# Mutating a minibinder against a But2 domain-containing protein

The target was the ubiquitin 3 binding protein But2 C-terminal domain-containing protein from Hypocreomycetidae, possibly a single domain of it.

Target sequence: MLFKTIIAATIAATSALAAPLEARNVSSSYFTPSNTWQYSVRDGAIATASSLVEIYKSTGNGGRDQTALVTFTYPAAARNKQCQLEFHLPANASPAGSKKIDVFSSSKPSPGPTSGWSPGNQRNNHIGRLSVVTGGAATWDATYRPSLAVKTPCKAPGTVEAFELVGVWDFDSINWNPSSEYGLRIVY

Starting minibinder sequence: QPLTPEQRYERAQREYDEASRRLEEARRTGTGVAEAEAEEDRIWSRRGSPLQTAQRALQEAVRRAAQ

Here is the predicted structure of the unmutated complex.
Amino acid sequence: MLFKTIIAATIAATSALAAPLEARNVSSSYFTPSNTWQYSVRDGAIATASSLVEIYKSTGNGGRDQTALVTFTYPAAARNKQCQLEFHLPANASPAGSKKIDVFSSSKPSPGPTSGWSPGNQRNNHIGRLSVVTGGAATWDATYRPSLAVKTPCKAPGTVEAFELVGVWDFDSINWNPSSEYGLRIVY
Amino acid sequence: QPLTPEQRYERAQREYDEASRRLEEARRTGTGVAEAEAEEDRIWSRRGSPLQTAQRALQEAVRRAAQ
């Protein structure tokens, strides 16, 4: 018997049964970043990313790579749930290059825009590698545990976590509107 | 001639990419995964790593040149 969960409702106490099914049409529950920032590897600057953020990596470009710094704040709705990172692009996106993203934790979230390094990207643990597709969720090529690359208990409401999204190997160009539902999200 | 900060960064990045490719191969064959993970981690993740050191040196050189 398969159960589906309705967003914004606690189901543990209910169970609508019926056998047969259970189906209640529900959307996946998820939350989007509280902030997204553009990081420049060459100069260590952090810029606000409001309508566009990019992951750009190329050999021979003098270190003119761009990464995305993403901050989440856990909502009350995720309490006592299982959380996992997902990455989504719209159907009309045009990712190029390896079309892979390395996901890292950041040891500290960005404090806001800076004109150079301090505090920089604060890159920490490698969580996993994603292969992006258009019009859907990226798939995990590799995951490292424990991490949000696999289902993991959601953190307490108000907890802040930060990540960095980085291109892989010789060339990547991947971008999205960080104010939209696209980019990194946490599903629960 | 000594390498420029850009060249040092690009070399460190290439060494990481090579270690990353070896790790992917190790996972595919099931052989040497722990060793390949440790090497990727050494180049990139740890404080004082070659890649993080090269990034910081590049950023500092760019800052000085802008003054």
């Amino acid at each position: 018997m398969l159960f589906k969960t309705i967003i914004a409702a606690t189901i543990a106490a209910t169970s609508a049964l019926a056998a047969p099914l259970e189906a209640r049409n529900v959307s996946s529950s998820y939350f989007t970043p509280s902030n997204t920032w553009q990081y420049s590897v060459r100069d260590g600057a952090i810029a606000t990313a409001s309508s566009l953020v990019e992951i750009y990596k190329s050999t021979g470009n003098g270190g003119r790579d761009q990464t995305a710094l993403v901050t989440f704040t856990y909502p009350a709705a995720a309490r006592n749930k299982q959380c996992q990172l997902e990455f989504h692009l719209p159907a009309n996106a045009s990712p190029a290059g390896s079309k892979k993203i390395d996901v890292f934790s950041s040891s500290k979230p960005s404090p806001g825009p800076t004109s150079g390094w301090s505090p920089g990207n604060q890159r920490n643990n490698h969580i996993g590698r994603l292969s992006v597709v258009t019009g859907g969720a990226a798939t995990w090529d590799a995951t490292y545990r424990p991490s949000l690359a696999v289902k993991t208990p959601c953190k307490a409401p108000g907890t802040v976590e930060a990540f960095e999204l980085v291109g892989v190997w010789d060339f990547d160009s991947i971008n999205w509107n960080p104010s939209s539902e696209y980019g990194l999200r946490i599903v629960y | 001639q000594p390498l420029t900060p850009e060249q040092r960064y690009e070399r460190a990045q290439r060494e990481y990419d090579e270690a990353s490719r070896r790790l992917e191969e190790a996972r595919r064959t099931g052989t040497g995964v722990a060793e390949a993970e440790a090497e990727e981690d050494r180049i990139w993740s740890r404080r004082g790593s070659p890649l993080q050191t090269a990034q910081r040196a590049l950023q500092e050189a760019v800052r000085r040149a802008a003054q």

All complex structures and effects on binding described here were predicted by computation, and none was measured.

## 1. Glutamate in place of Gln59

Gln59, on the binder's third helix, hydrogen-bonded to the target's Tyr39 and Val41 backbone and lay against its Asp43, Gly44 and Trp117. The mutant ranked far worse, and its complex could not be modelled reliably. Glutamate has glutamine's shape but lacks the amide hydrogens, so it probably lost hydrogen bonding while bringing a negative charge beside the target's Asp43.

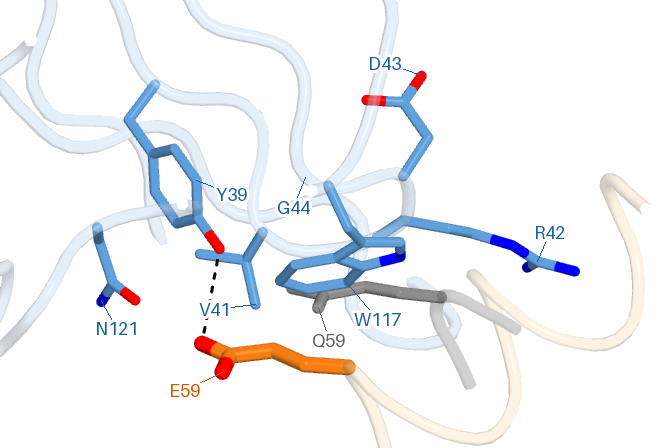
Glutamate in place of Gln59 near target Tyr39, Val41, Asp43 and Trp117, with the old side chain gray, the new one orange and target residues blue. Only one of the repeated predictions is pictured each time, with dashes for its possible hydrogen bonds; the text follows the consensus of the predictions, so the two can differ.

## 2. Proline in place of Arg56

Arg56, also on the third helix, rested against the target's Trp117. Predicted affinity fell sharply. Proline still touched Trp117, so the likelier cause was the backbone: proline cannot donate a helical hydrogen bond and may have distorted the helix just ahead of the binder's Gln59.

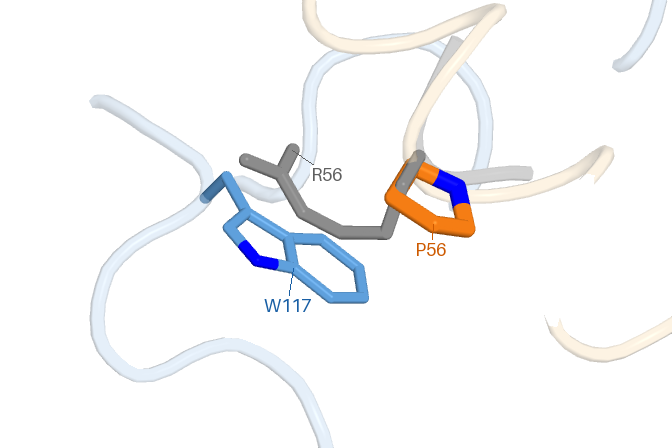
Proline in place of Arg56, with target Trp117.

## 3. Phenylalanine in place of Tyr9

On the first helix, Tyr9 lay against the target's Val41 and Gly63 and hydrogen-bonded to its Asp65. The modelled interaction got stronger, and this mutant became the current lead. Phenylalanine kept the Val41 and Gly63 contacts without the hydrogen bond. The ring was apparently what mattered, and the hydroxyl may not have repaid the cost of shedding water.

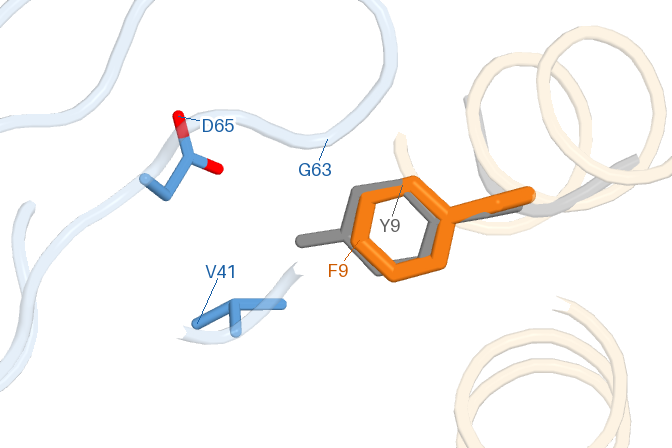
Phenylalanine in place of Tyr9, with target Val41, Gly63 and Asp65.

## 4. Methionine in place of Asp41

The binder's Asp41, on the second helix, formed a salt bridge with the target's Arg145. The mutant ranked about level with the current lead and was set aside. Methionine found no lasting partner on the target, suggesting that the bridge had contributed little, as is common for ion pairs exposed to water.

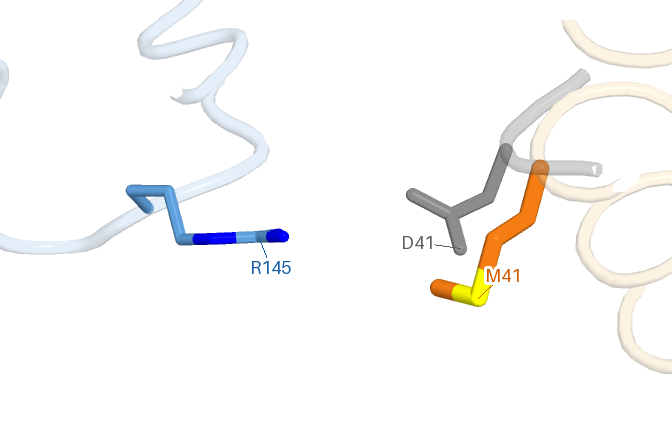
Methionine in place of Asp41, with target Arg145.

## 5. Phenylalanine in place of Arg27

Arg27, on the first helix, touched the target's Ala142 and Tyr144. The mutation was predicted to improve binding and joined Phe9 in the current lead.

Phenylalanine kept both contacts and added the target's Thr143, probably because a flat, nonpolar ring covered this patch better than a flexible, charged chain. Elsewhere, binder Glu40 settled against target His126, while binder Ser20, Arg21 and Glu24 lost contacts at target Trp169 and Asp170.

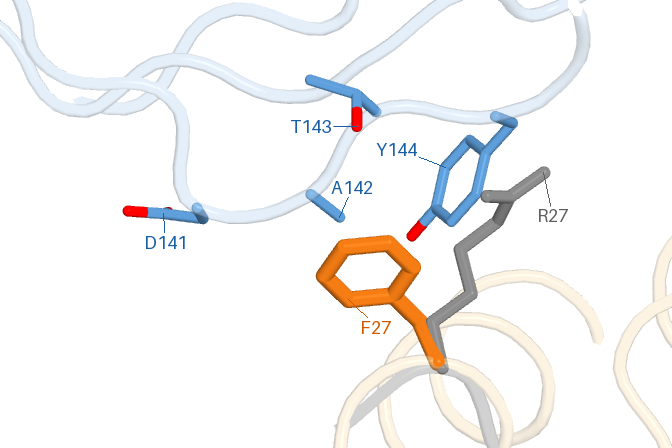
Phenylalanine in place of Arg27, with target Ala142, Thr143 and Tyr144 and the old binder superimposed on the new pose.

## 6. Aspartate in place of Glu6

Glu6, early in the first helix, touched the target's Gly62 and lay along its Arg42, forming a salt bridge. Predicted binding was essentially unchanged, and Glu6 stayed. The shorter aspartate no longer lay along Arg42 but kept the bridge and the Gly62 contact, so either acid seemed adequate. The binder's lost contacts at target Trp169 and Asp170 returned without evident benefit.

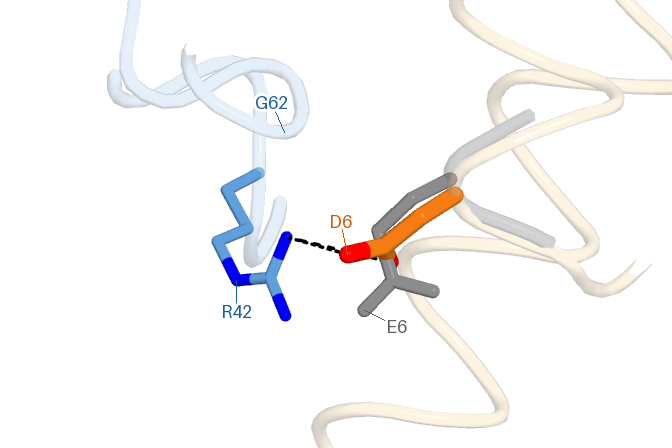
Aspartate in place of Glu6, with target Arg42 and Gly62.

## 7. Valine in place of Asp17

Midway along the first helix, Asp17 formed a salt bridge with the target's Lys57 and touched its Trp169. The modelled interaction got much weaker. Valine still reached Trp169 but could not pair with the lysine, and new contacts from the binder's Gln13, Trp44 and Gln55 did not compensate. The bridge was probably important, although valine's poor fit to helices may have added to the loss.

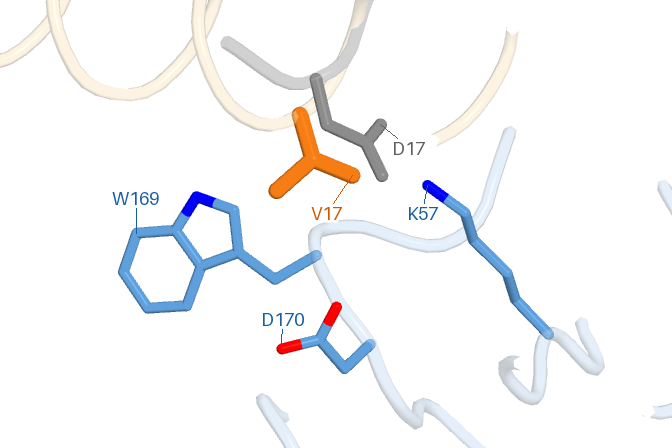
Valine in place of Asp17, with target Lys57, Trp169 and Asp170.

## 8. Glutamate in place of Val62

Val62, late in the third helix, sat against the target's Arg42 and Asp43. This mutant ranked far below the current lead. Glutamate gained a salt bridge to Arg42 but lost contact with Asp43, and binder Glu6 slipped off target Gly62. A compact nonpolar group seemed to suit this spot better than an acid, which Asp43 may have repelled.

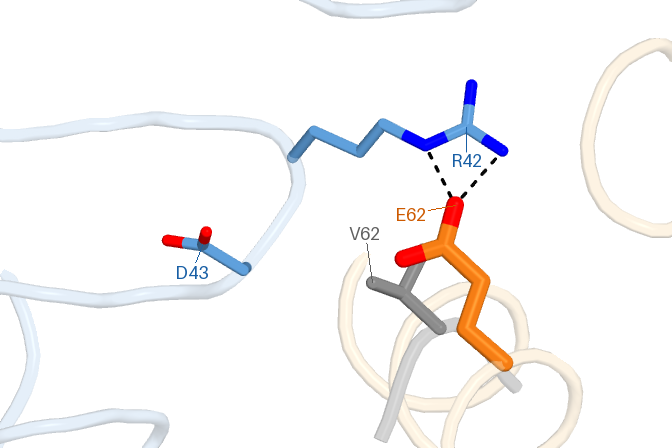
Glutamate in place of Val62, with target Arg42 and Asp43.

## 9. Lysine in place of Phe27

The binder's Phe27 covered the target's Ala142, Thr143 and Tyr144. Predicted binding was weaker, so phenylalanine stayed. Of that patch, lysine reached only Tyr144. Binder Glu40 also left target His126, though binder Arg21 and Glu24 regained target Asp170 and Trp169, respectively. Like arginine before it, lysine probably offered too little flat, nonpolar surface.

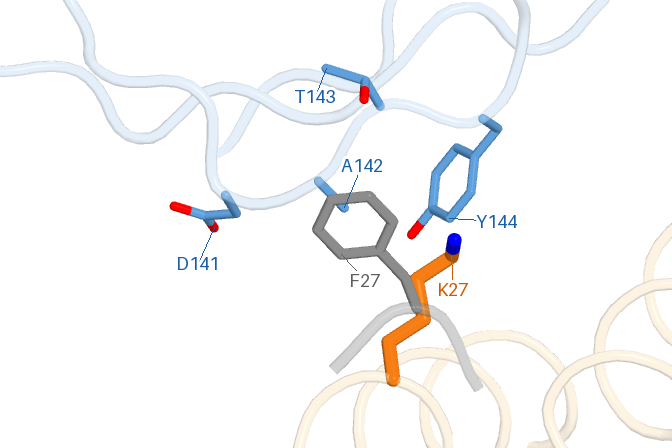
Lysine in place of Phe27, with target Ala142, Thr143 and Tyr144.

## 10. Lysine in place of Glu24

Glu24, on the first helix, formed a salt bridge with the target's Arg129 but also sat near its negatively charged Asp141. The mutation was predicted to impair binding severely. Lysine lost the bridge and landed near the target's Lys100, while binder Phe27, Glu40 and Asp41 each lost contact with a target partner. The positive charges of Arg129 and Lys100 apparently mattered more here than Asp141.

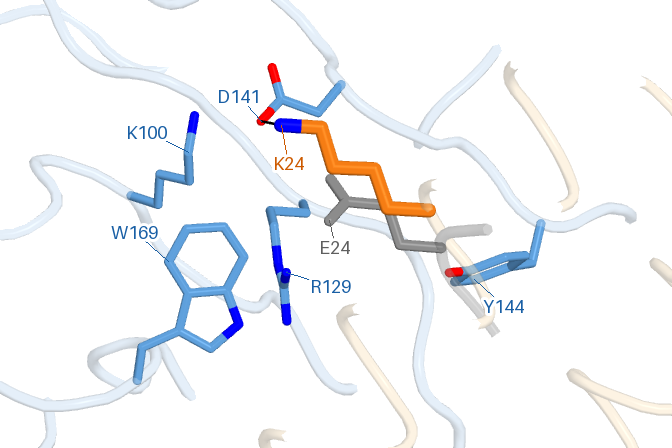
Lysine in place of Glu24, with target Lys100, Arg129 and Asp141.

## 11. Glutamate in place of Leu58

Leu58, on the third helix, leaned on the target's Arg42. The mutant ranked far worse and gave no dependable binding arrangement, so its contacts could not be read. Leucine may have been needed against the hydrocarbon part of the arginine, or to hold the binder's helices together, and a charged group would serve neither role well.

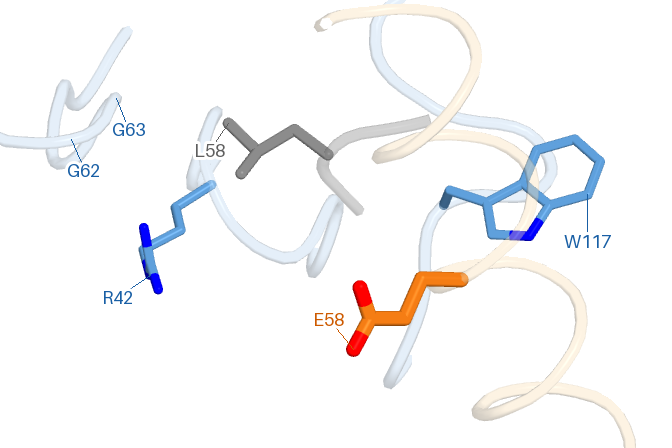
Glutamate in place of Leu58, superimposed on the earlier design's pose, with target Arg42, Gly62, Gly63 and Trp117.

## 12. Lysine in place of Glu37

Glu37, on the second helix, hydrogen-bonded to the backbone of the target's Arg145. Predicted affinity rose, and the mutant, still carrying Phe9 and Phe27, became the current lead.

Lysine lay against the target's Tyr144, where its long chain and positive charge may have suited the aromatic ring. Binder Asp41 lost its bridge to target Arg145, while binder Ser20, Arg21 and Glu24 recovered their contacts at target Trp169 and Asp170. The same recovery had brought no gain in mutant 6, making Tyr144 the more plausible explanation.

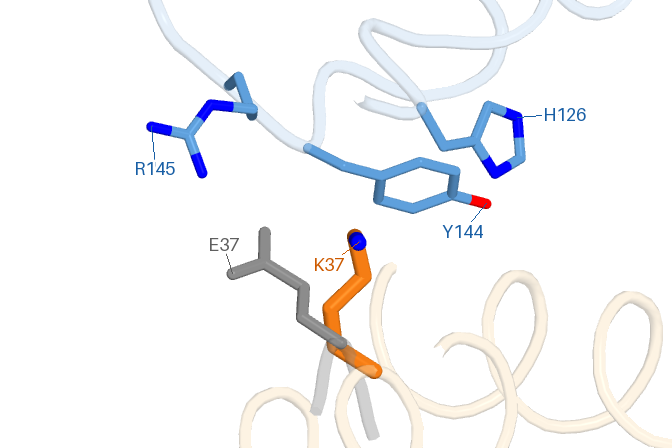
Lysine in place of Glu37, with target His126, Tyr144 and Arg145.

## 13. Proline in place of Arg47

Arg47, in the loop between the second and third helices, had no consistent contact with the target. Predicted affinity held about steady, and the mutation was not kept. Proline made no lasting contact either. The loop presumably accommodated its rigid backbone more easily than the helix had at position 56.

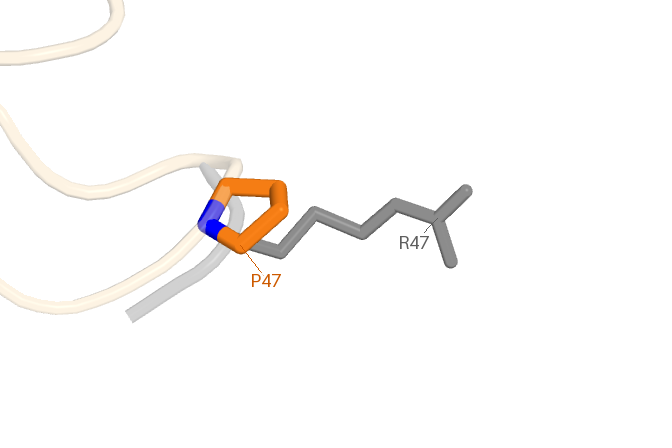
Proline in place of Arg47, with no target residue close enough to draw.

## 14. Glycine in place of Ser45

Ser45, at the end of the second helix, did not regularly touch the target. The modelled interaction stayed about as strong, and serine was retained. Glycine also stayed clear, but the neighboring binder Trp44 lost contact with target Phe104, Asn124 and Asn125. Added flexibility may have let it shift, though the contacts did not explain why this cost so little.

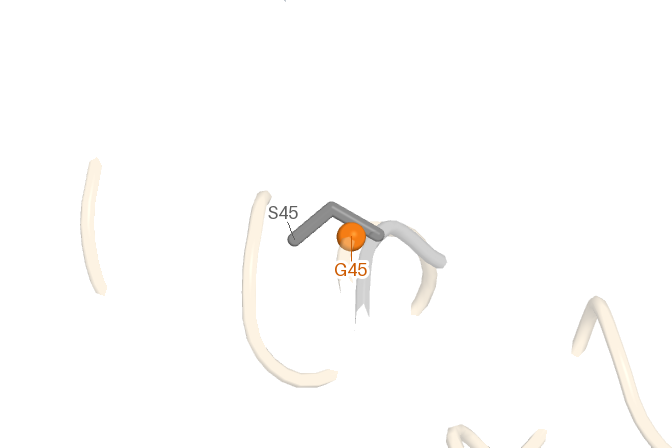
Glycine in place of Ser45, with no target residue within drawing range.

## 15. Leucine in place of Gln13

Gln13, on the first helix, lay against the target's Lys57. Predicted binding was much weaker. Leucine touched the target's Gly63 instead, and binder Glu6 and Glu10 lost contacts with the target's Gly60–Gly62 loop. New contacts from binder Phe9, Lys37 and Asp41 did not offset this. The branched, nonpolar side chain probably fitted poorly beside Lys57 and unseated the start of the helix.

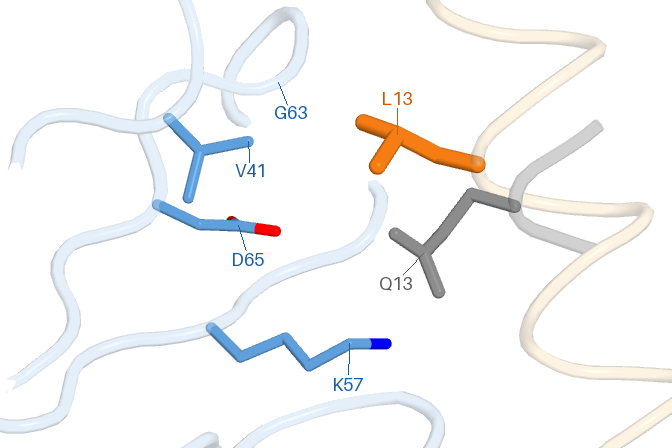
Leucine in place of Gln13, with target Val41, Lys57, Gly63 and Asp65.

## 16. Isoleucine in place of Arg56

The binder's Arg56 still rested against the target's Trp117. The mutant ranked about the same as the current lead, which was retained. Isoleucine made no persistent target contact, so touching Trp117 from here appeared dispensable. This supported the inference that proline had done its damage through the backbone.

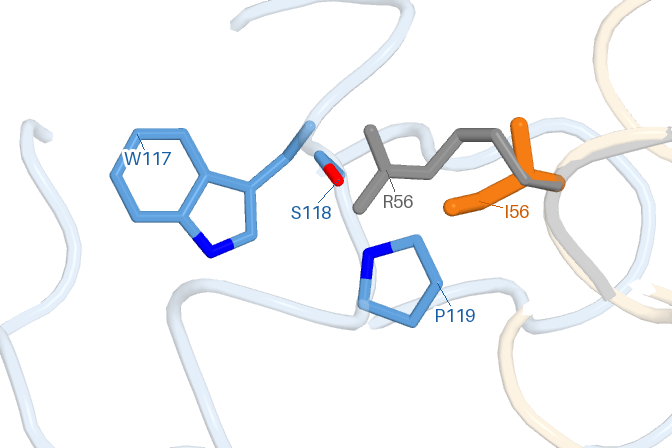
Isoleucine in place of Arg56, with target Trp117, Ser118 and Pro119.

## The final design

Mutant 12 was the best overall, with phenylalanine in place of Tyr9, phenylalanine in place of Arg27 and lysine in place of Glu37. It ranked far better than the starting design, and its interface was predicted with confidence.

Final minibinder sequence: QPLTPEQRFERAQREYDEASRRLEEAFRTGTGVAEAKAEEDRIWSRRGSPLQTAQRALQEAVRRAAQ

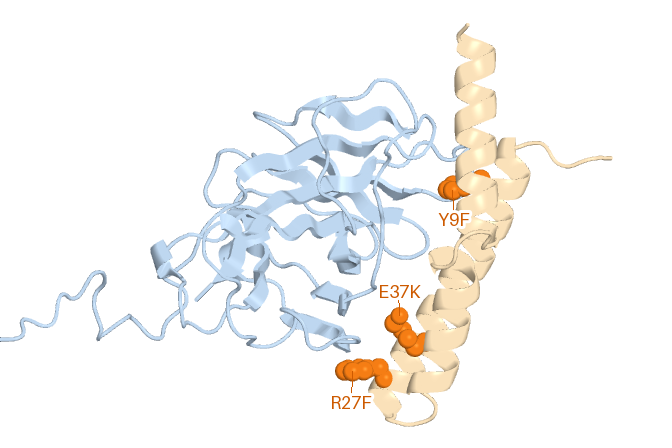
The final complex, with the target pale blue, the binder pale orange and side chains that differ from the start as orange spheres.

## What this target wants from a binder

Along the binder's first helix, the predictions favored phenylalanine at position 9 against target Val41 and Gly63, glutamine at 13 beside target Lys57, and acids at 17 and 24 to pair with target Lys57 and Arg129. Either acid served at position 6. Around the target's Tyr144, they favored phenylalanine at binder position 27 and lysine at 37.

On the third helix, they favored the amide of Gln59 for hydrogen bonds to target Tyr39 and Val41, with nonpolar Leu58 and Val62 against target Arg42. Binder positions 41, 45 and 47 tolerated the changes tried, and 56 accepted isoleucine.

The predictions argued against glutamate at binder positions 58, 59 and 62, leucine at 13, valine at 17, lysine at 24, a positive side chain at 27, and proline within the helix at 56.